The target is the PDZ domain of Disks large homolog 1 from Caenorhabditis elegans.

Target sequence: NIVLEKGHTGLGFSITGGMDQPTEDGDTSIYVTNIIEGGAALADGRMRKNDIITAVNNTNCENVKHEVAVNALKSSGNVVSLSLKRRK

Starting nanobody, numbered sequentially along the chain: EVQLVESGGGTVQPGGSLRLSCEVSGTTERIRDMGWDRQAPGKQRELVATITSGGSIEYADSVKGRFAISRDKDKNTVYLEMNNLKPEDTAVYYCDVVLYNPIRGETRISWGQGTQVTVSS

Backbone model:
Amino acid sequence: NIVLEKGHTGLGFSITGGMDQPTEDGDTSIYVTNIIEGGAALADGRMRKNDIITAVNNTNCENVKHEVAVNALKSSGNVVSLSLKRRK
Amino acid sequence: EVQLVESGGGTVQPGGSLRLSCEVSGTTERIRDMGWDRQAPGKQRELVATITSGGSIEYADSVKGRFAISRDKDKNTVYLEMNNLKPEDTAVYYCDVVLYNPIRGETRISWGQGTQVTVSS
């Protein structure tokens, strides 16, 4: 898990994926795609491109639609706990 | 880089009104949702109001009937009209925007630096 505080540019990363946007292999995971210069995620330093978000605070983000993950991040408060998984 | 510029905050007496504005610039991404959050001293940030590109609007229960959100899609600007303000509405109000790249299916959320609203007797 990593814990980020929302800054004026947000959490500082983009997401893609979800069960409505699966990869060619049928993977429904929510992926980190862009870590934004000057953002909280880059400053923290633990998040990497292509990490899989499995939860936002207490909201499960496995096998969910993209919108579910977006809404979880949007409604998460100013301090956000992210559960991540990294494939090898 | 995306810029969110809030304005319209200030100090008012209970029962007063304020209108907040937020202009979004510096992005080529589609603006999907716009809205307002607030954080009162010692409390967690809470969502106040949101408006989608399709025009759907949601409010927190604590502000329904008193606050009105609107947007000017031609200027990428969102407004929050706050009426019948109460001391518990005192907070820093942040503009938020959901940005979407439909080609890549990528979404990110950005917030402004905040504008202070103080309701004091």

All structures and binding effects described here were computed, and none was measured.

## Trial 1: R30P + R108P

In the starting binder, R30 in CDR1 had no steady target contact, while R108 in CDR3 lay against the target's S14 and I36. With both changed to proline, computed binding went down sharply, and no reliable pose emerged. Proline restricts the backbone and lacks an amide hydrogen, so it may have disturbed the neighbouring main-chain hydrogen bond between binder T107 and target I15. A distorted CDR1 could also have contributed.

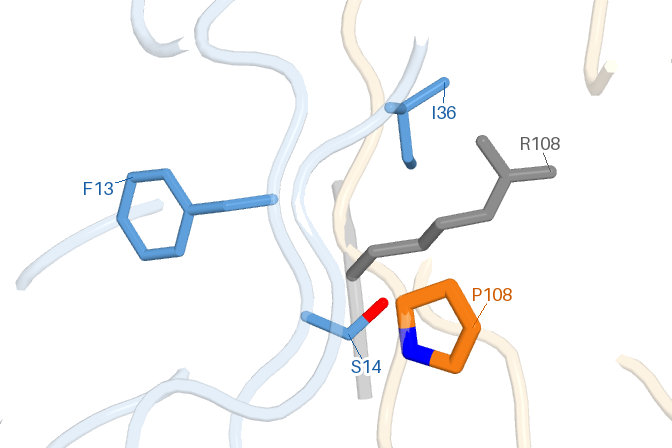
R108P near target F13, S14 and I36, with the old side chain in gray, the new one in orange and target residues in blue. Dashes in these pictures mark polar contacts in a single prediction; the text goes by what most predictions agree on, which may be fewer bonds.

## Trial 2: S53D + R108Q

Binder S53 in CDR2 made no consistent contact, and R108 touched target S14 and I36. Predicted affinity was about the same, leaving the starting design as the running best. D53 stayed clear of the target, Q108 kept only the I36 contact, and the binder's G105 backbone gained a hydrogen bond to target Q21. A positive charge at 108 seemed dispensable.

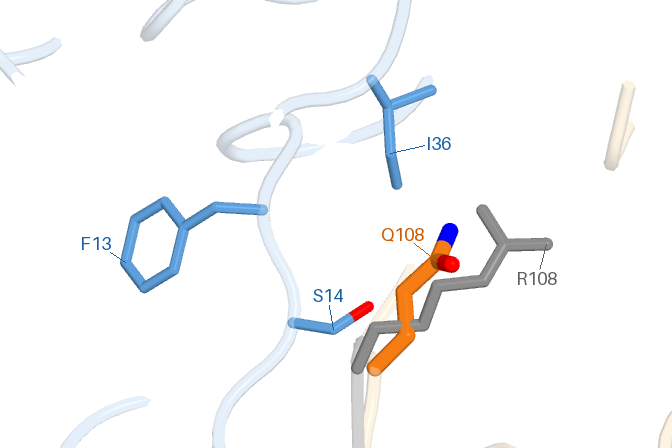
R108Q with target F13, S14 and I36.

## Trial 3: R104V + I109L

Both substitutions were in CDR3, where R104 only grazed target T16 and I109 packed against L73 and K74 on a target helix. The modelled interaction hardly changed, and neither was kept. V104 remained marginal, L109 preserved the helix contacts, and the bond from binder G105 to target Q21 appeared again. Leucine probably supplied much the same nonpolar bulk as isoleucine.

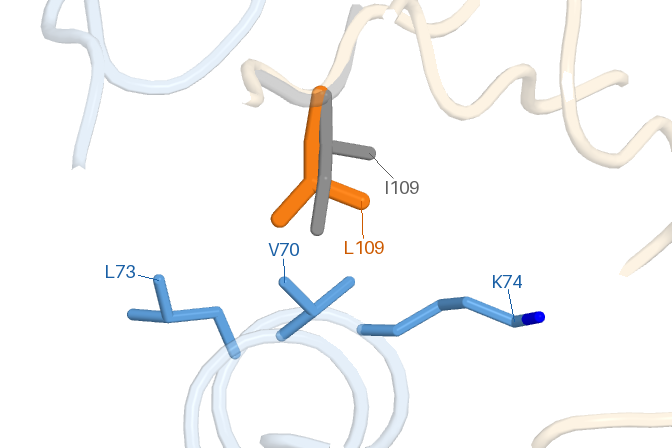
I109L with target V70, L73 and K74.

## Trial 4: I109S

This trial changed only binder I109, which rested on target L73 and K74. The variant was a poorer predicted binder than the running best. S109 had no lasting contact, and the G105 backbone bond to target Q21, seen here too, did not compensate. Serine was probably too short and polar to cover the leucine and the hydrocarbon stem of the lysine.

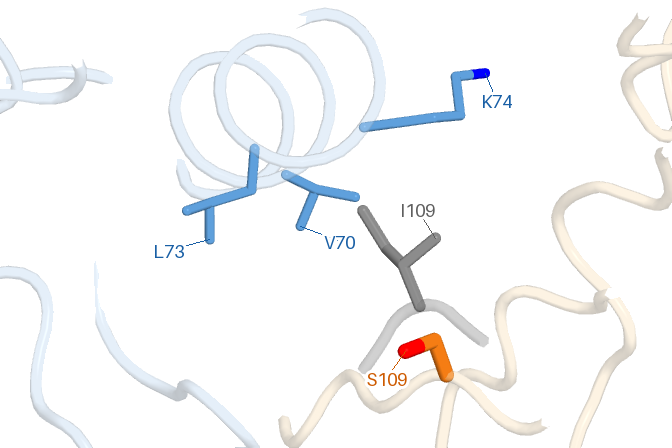
I109S with target V70, L73 and K74.

## Trial 5: I103R + R108F

Binder I103 in CDR3 had no regular partner, whereas R108 met target S14 and I36. The pair came out level with the running best in the prediction and was not retained. R103 found no partner either. F108 spread across target G12, F13, S14 and I36, and binder G105 again bonded to target Q21. The ring fitted, but broader contact brought no evident benefit.

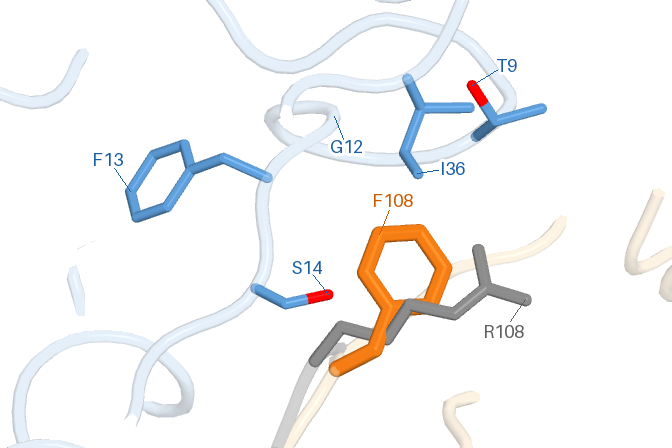
R108F with target T9, G12, F13, S14 and I36.

## Trial 6: S110Q

Binder S110 in CDR3 brushed the target loop formed by H8, T9 and G10. Computed binding stayed essentially where it was, so the running best stood. Q110 only skimmed target T9, and the bond between binder G105 and target Q21 recurred. Both polar side chains probably sat too far toward the edge to matter.

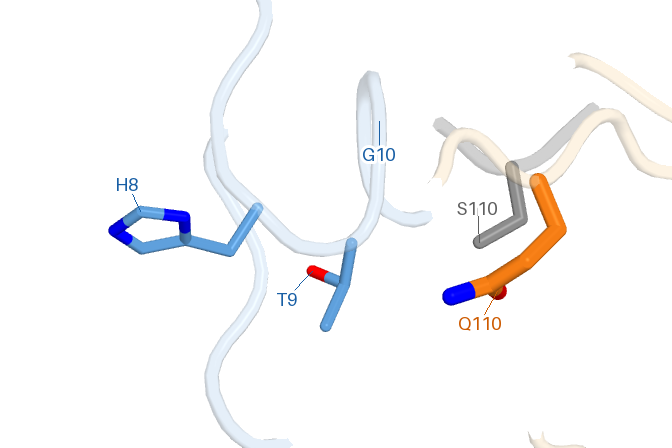
S110Q with target H8, T9 and G10.

## Trial 7: G105F + R108Y

The backbone of binder G105 in CDR3 hydrogen-bonded to target T16, and R108 lay on target S14 and I36. The aromatic pair left predicted affinity roughly unchanged and was set aside. F105 kept the backbone bond, which needs no particular side chain, while Y108 touched target G12, F13 and I36. Elsewhere, binder T50 lost its hydrogen bond to target K74, and T107 stopped packing on target H66. Gains and losses may have cancelled.

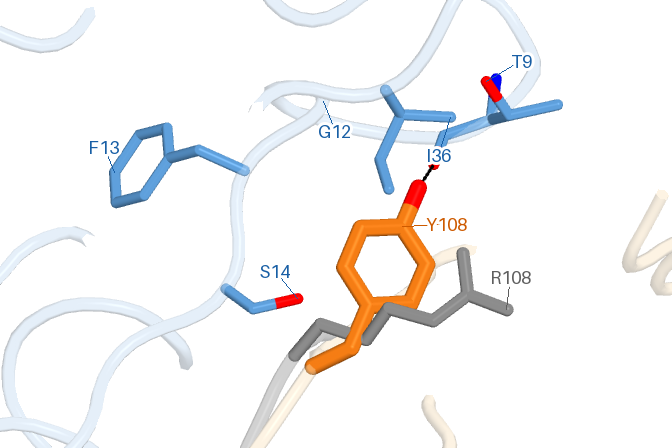
R108Y with target T9, G12, F13, S14 and I36.

## Trial 8: R32H + R108I

Binder R32 in CDR1 formed a salt bridge with target E67, and R108 contacted target S14 and I36. The modelled interaction got weaker, and the binder's placement became uncertain. Histidine is shorter than arginine and mostly neutral, so it would replace the salt bridge poorly. Because 108 had accepted several side chains, R32H was a plausible cause, though the branched isoleucine could not be excluded.

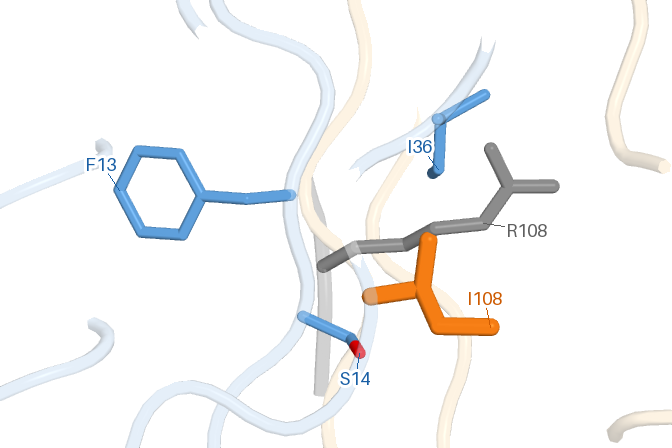
R108I with target F13, S14 and I36.

## Trial 9: D33F + I109Y

Binder D33 in CDR1 formed a salt bridge with target K74 but also sat near the like-charged E67. Binder I109 packed on target L73 and K74. This variant came out far behind in the prediction, with no dependable pose. Phenylalanine removed a charge partner for the lysine, and tyrosine may have been too large for the space that isoleucine and leucine had filled. Their effects could not be separated.

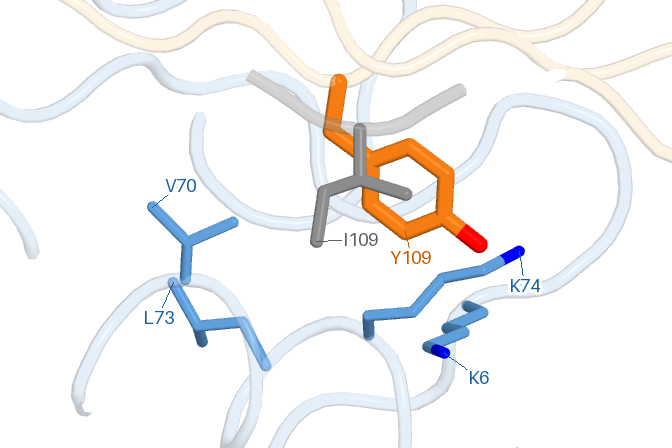
I109Y with target K6, V70, L73 and K74.

## Trial 10: E106D

Binder E106 in CDR3 packed against and hydrogen-bonded to T33 on a target strand. With aspartate there, computed binding went up, and this became the running best. D106 held on to T33 and added packing against target S14. Binder L47 now touched target K74 and S75, and R104 reached target N34. Meanwhile, binder D33 lost its salt bridge, and T107 no longer packed on target H66 and V70. The shorter acid may have let the loop sit closer to the strands, shifting the rest of the binder.

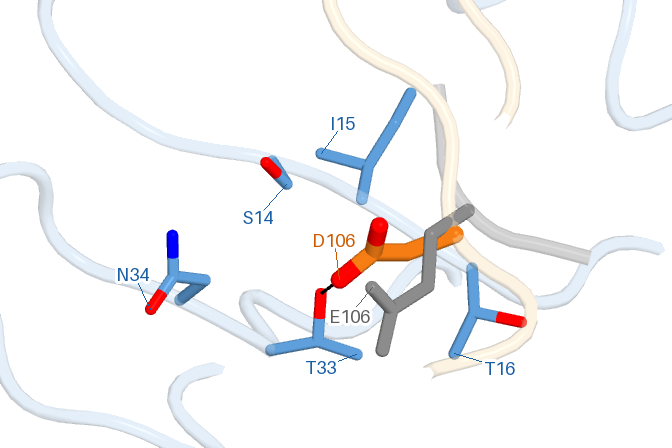
E106D with target S14, I15, T16, T33 and N34.

## Trial 11: G105A

In the new running best, binder G105 still bonded to target T16 through its backbone. Adding a methyl group made no appreciable difference to predicted affinity, and glycine stayed. A105 made the same bond, again suggesting that the side chain mattered little here.

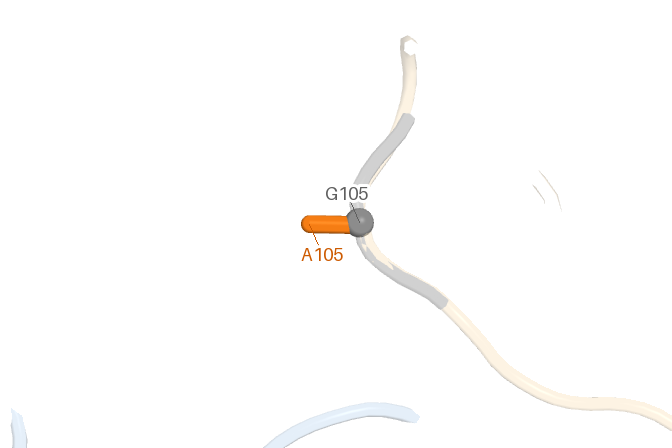
G105A, with no target residue close enough to be drawn.

## Trial 12: D33E + T107Y

Binder D33 was now left only with its proximity to the like-charged target E67. Binder T107 in CDR3 paired with the target's I15 backbone and hydrogen-bonded to H66. The modelled interaction got stronger, and both substitutions were carried forward.

E33 restored the salt bridge to target K74, probably through its longer reach. Y107 kept the backbone pairing and packed against target H66 in place of the hydrogen bond. Binder R45 gained contact with target S75, while G105 lost its bond to target T16. Either substitution, or both, could have produced the gain.

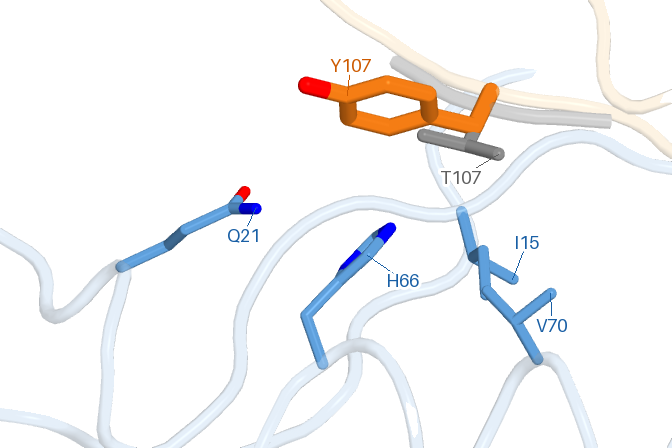
T107Y with target I15, Q21, H66 and V70.

## Trial 13: V98E + G105S

By this point, binder V98 in CDR3 made only glancing contact with target V70 and K74, as did G105 with target T16. The result was a better predicted binder and replaced the running best.

E98 hydrogen-bonded to target H66 and packed on V70, and binder Y107 gained contact with target Q21. S105 remained peripheral. Glutamate seemed the likelier contributor, since its stem could lie along the valine while its carboxylate reached the histidine, but it was not tested alone.

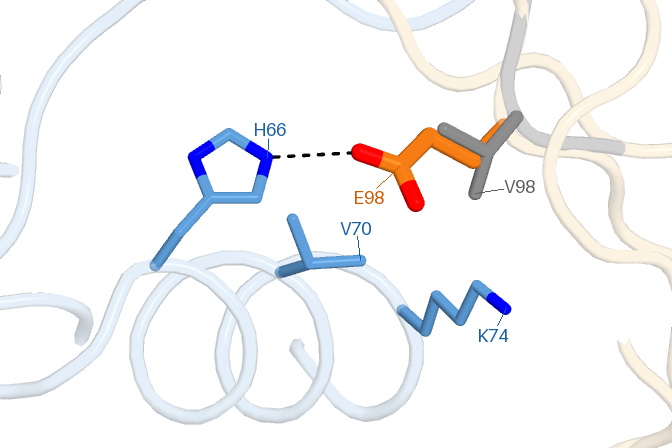
V98E with target H66, V70 and K74.

## Trial 14: Y107P

Binder Y107 paired with the main chain of target I15 and rested against Q21 and H66. Predicted affinity was much lower with proline, and no credible pose was found. Threonine and tyrosine had both supported the backbone pairing, the kind by which PDZ domains typically hold peptides. Proline cannot donate a backbone hydrogen bond, so it probably broke that pairing as well as removing the aromatic packing.

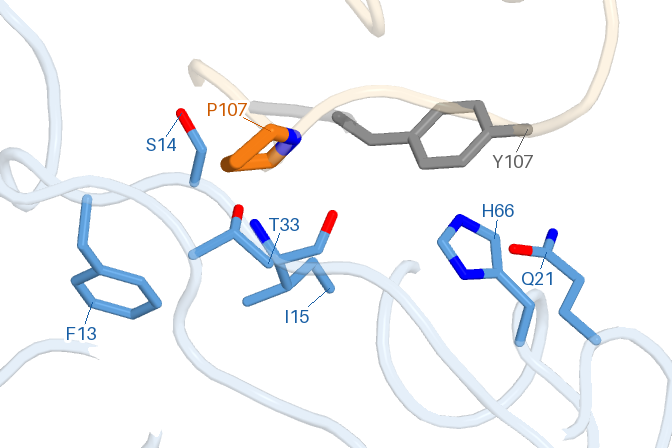
Y107P laid onto the earlier design's pose, with target F13, S14, I15, Q21, T33 and H66.

## Trial 15: E33V + R108E

Binder E33 held the salt bridge to target K74, and R108 leaned on target S14. Together the substitutions came out behind the running best in the prediction. V33 scarcely reached the lysine, and E108 packed on target I36 instead of S14. Losing the salt bridge was a reasonable explanation, although the charge reversal at 108 may also have played a part.

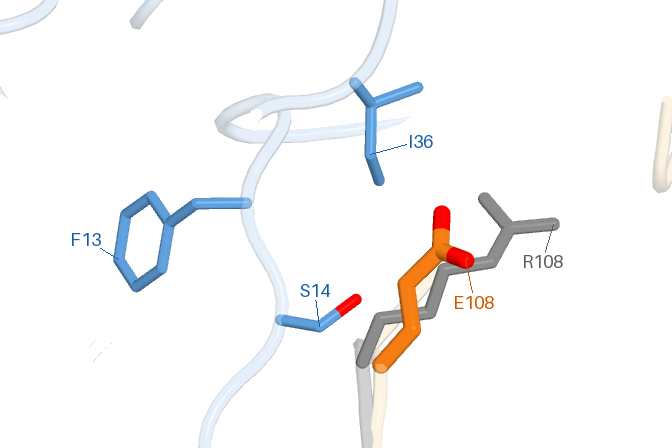
R108E with target F13, S14 and I36.

## Trial 16: D96Q

Binder D96 at the base of CDR3 packed against target K74 and formed a salt bridge with it. Computed binding fell steeply with glutamine. Q96 still touched the lysine and hydrogen-bonded to it, and binder S105 gained a backbone bond to target T16. However, binder L47 lost contact with target S75, and W111 lost its hydrogen bond to the K74 backbone. A neutral amide apparently could not stand in for the charge, and its extra length may have unsettled nearby contacts.

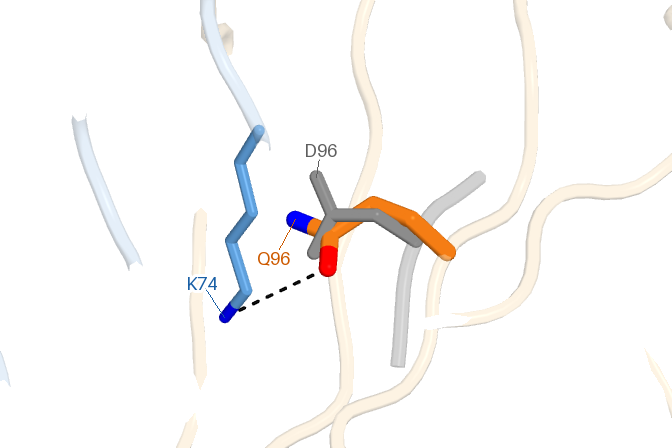
D96Q with target K74.

## The resulting design

The best design overall came from trial 13 and carried D33E + V98E + G105S + E106D + T107Y. Its predicted affinity was much higher than that of the starting design, with moderate confidence in the modelled interface.

Final sequence: EVQLVESGGGTVQPGGSLRLSCEVSGTTERIREMGWDRQAPGKQRELVATITSGGSIEYADSVKGRFAISRDKDKNTVYLEMNNLKPEDTAVYYCDVELYNPIRSDYRISWGQGTQVTVSS

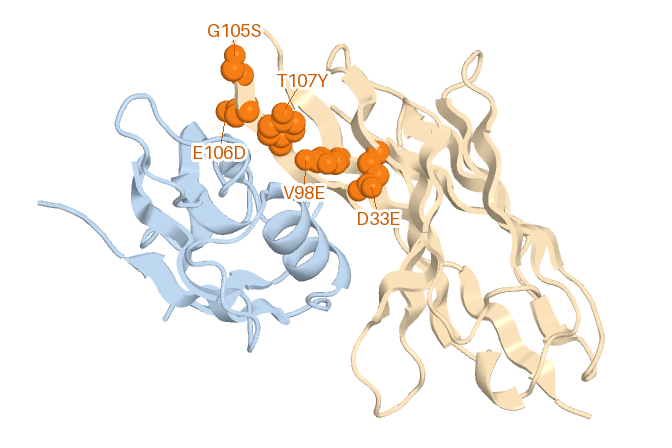
The whole final complex, with the target in pale blue, the binder in pale orange and side chains that differ from the start as orange spheres.

## What this target wants

The predictions favored a CDR3 that ran between the target's strand and helix. Binder position 107 needed a backbone able to pair with target I15, and tyrosine there also covered Q21 and H66. At 106, aspartate did better than glutamate beside target S14 and T33. At 109, isoleucine or leucine suited the surface of target L73 and K74.

Along the helix, the predictions favored acids. The clearest case was binder D96 against target K74. Binder E33 to the same lysine and E98 to target H66 each arrived in a favorable pair of substitutions, so their individual value was less certain. Framework residues R45, L47 and W111 added contacts around target K74 and S75 but were never varied.

Binder positions 53, 103, 104, 105 and 110 tolerated the changes tried, and 108 accepted glutamine or an aromatic ring without predicted gain. The clearest things to avoid were proline at 107, a small polar residue at 109 and a neutral amide at 96. Paired substitutions also suggested caution with proline at 30 or 108, histidine at 32, nonpolar residues at 33, isoleucine or glutamate at 108, and tyrosine at 109.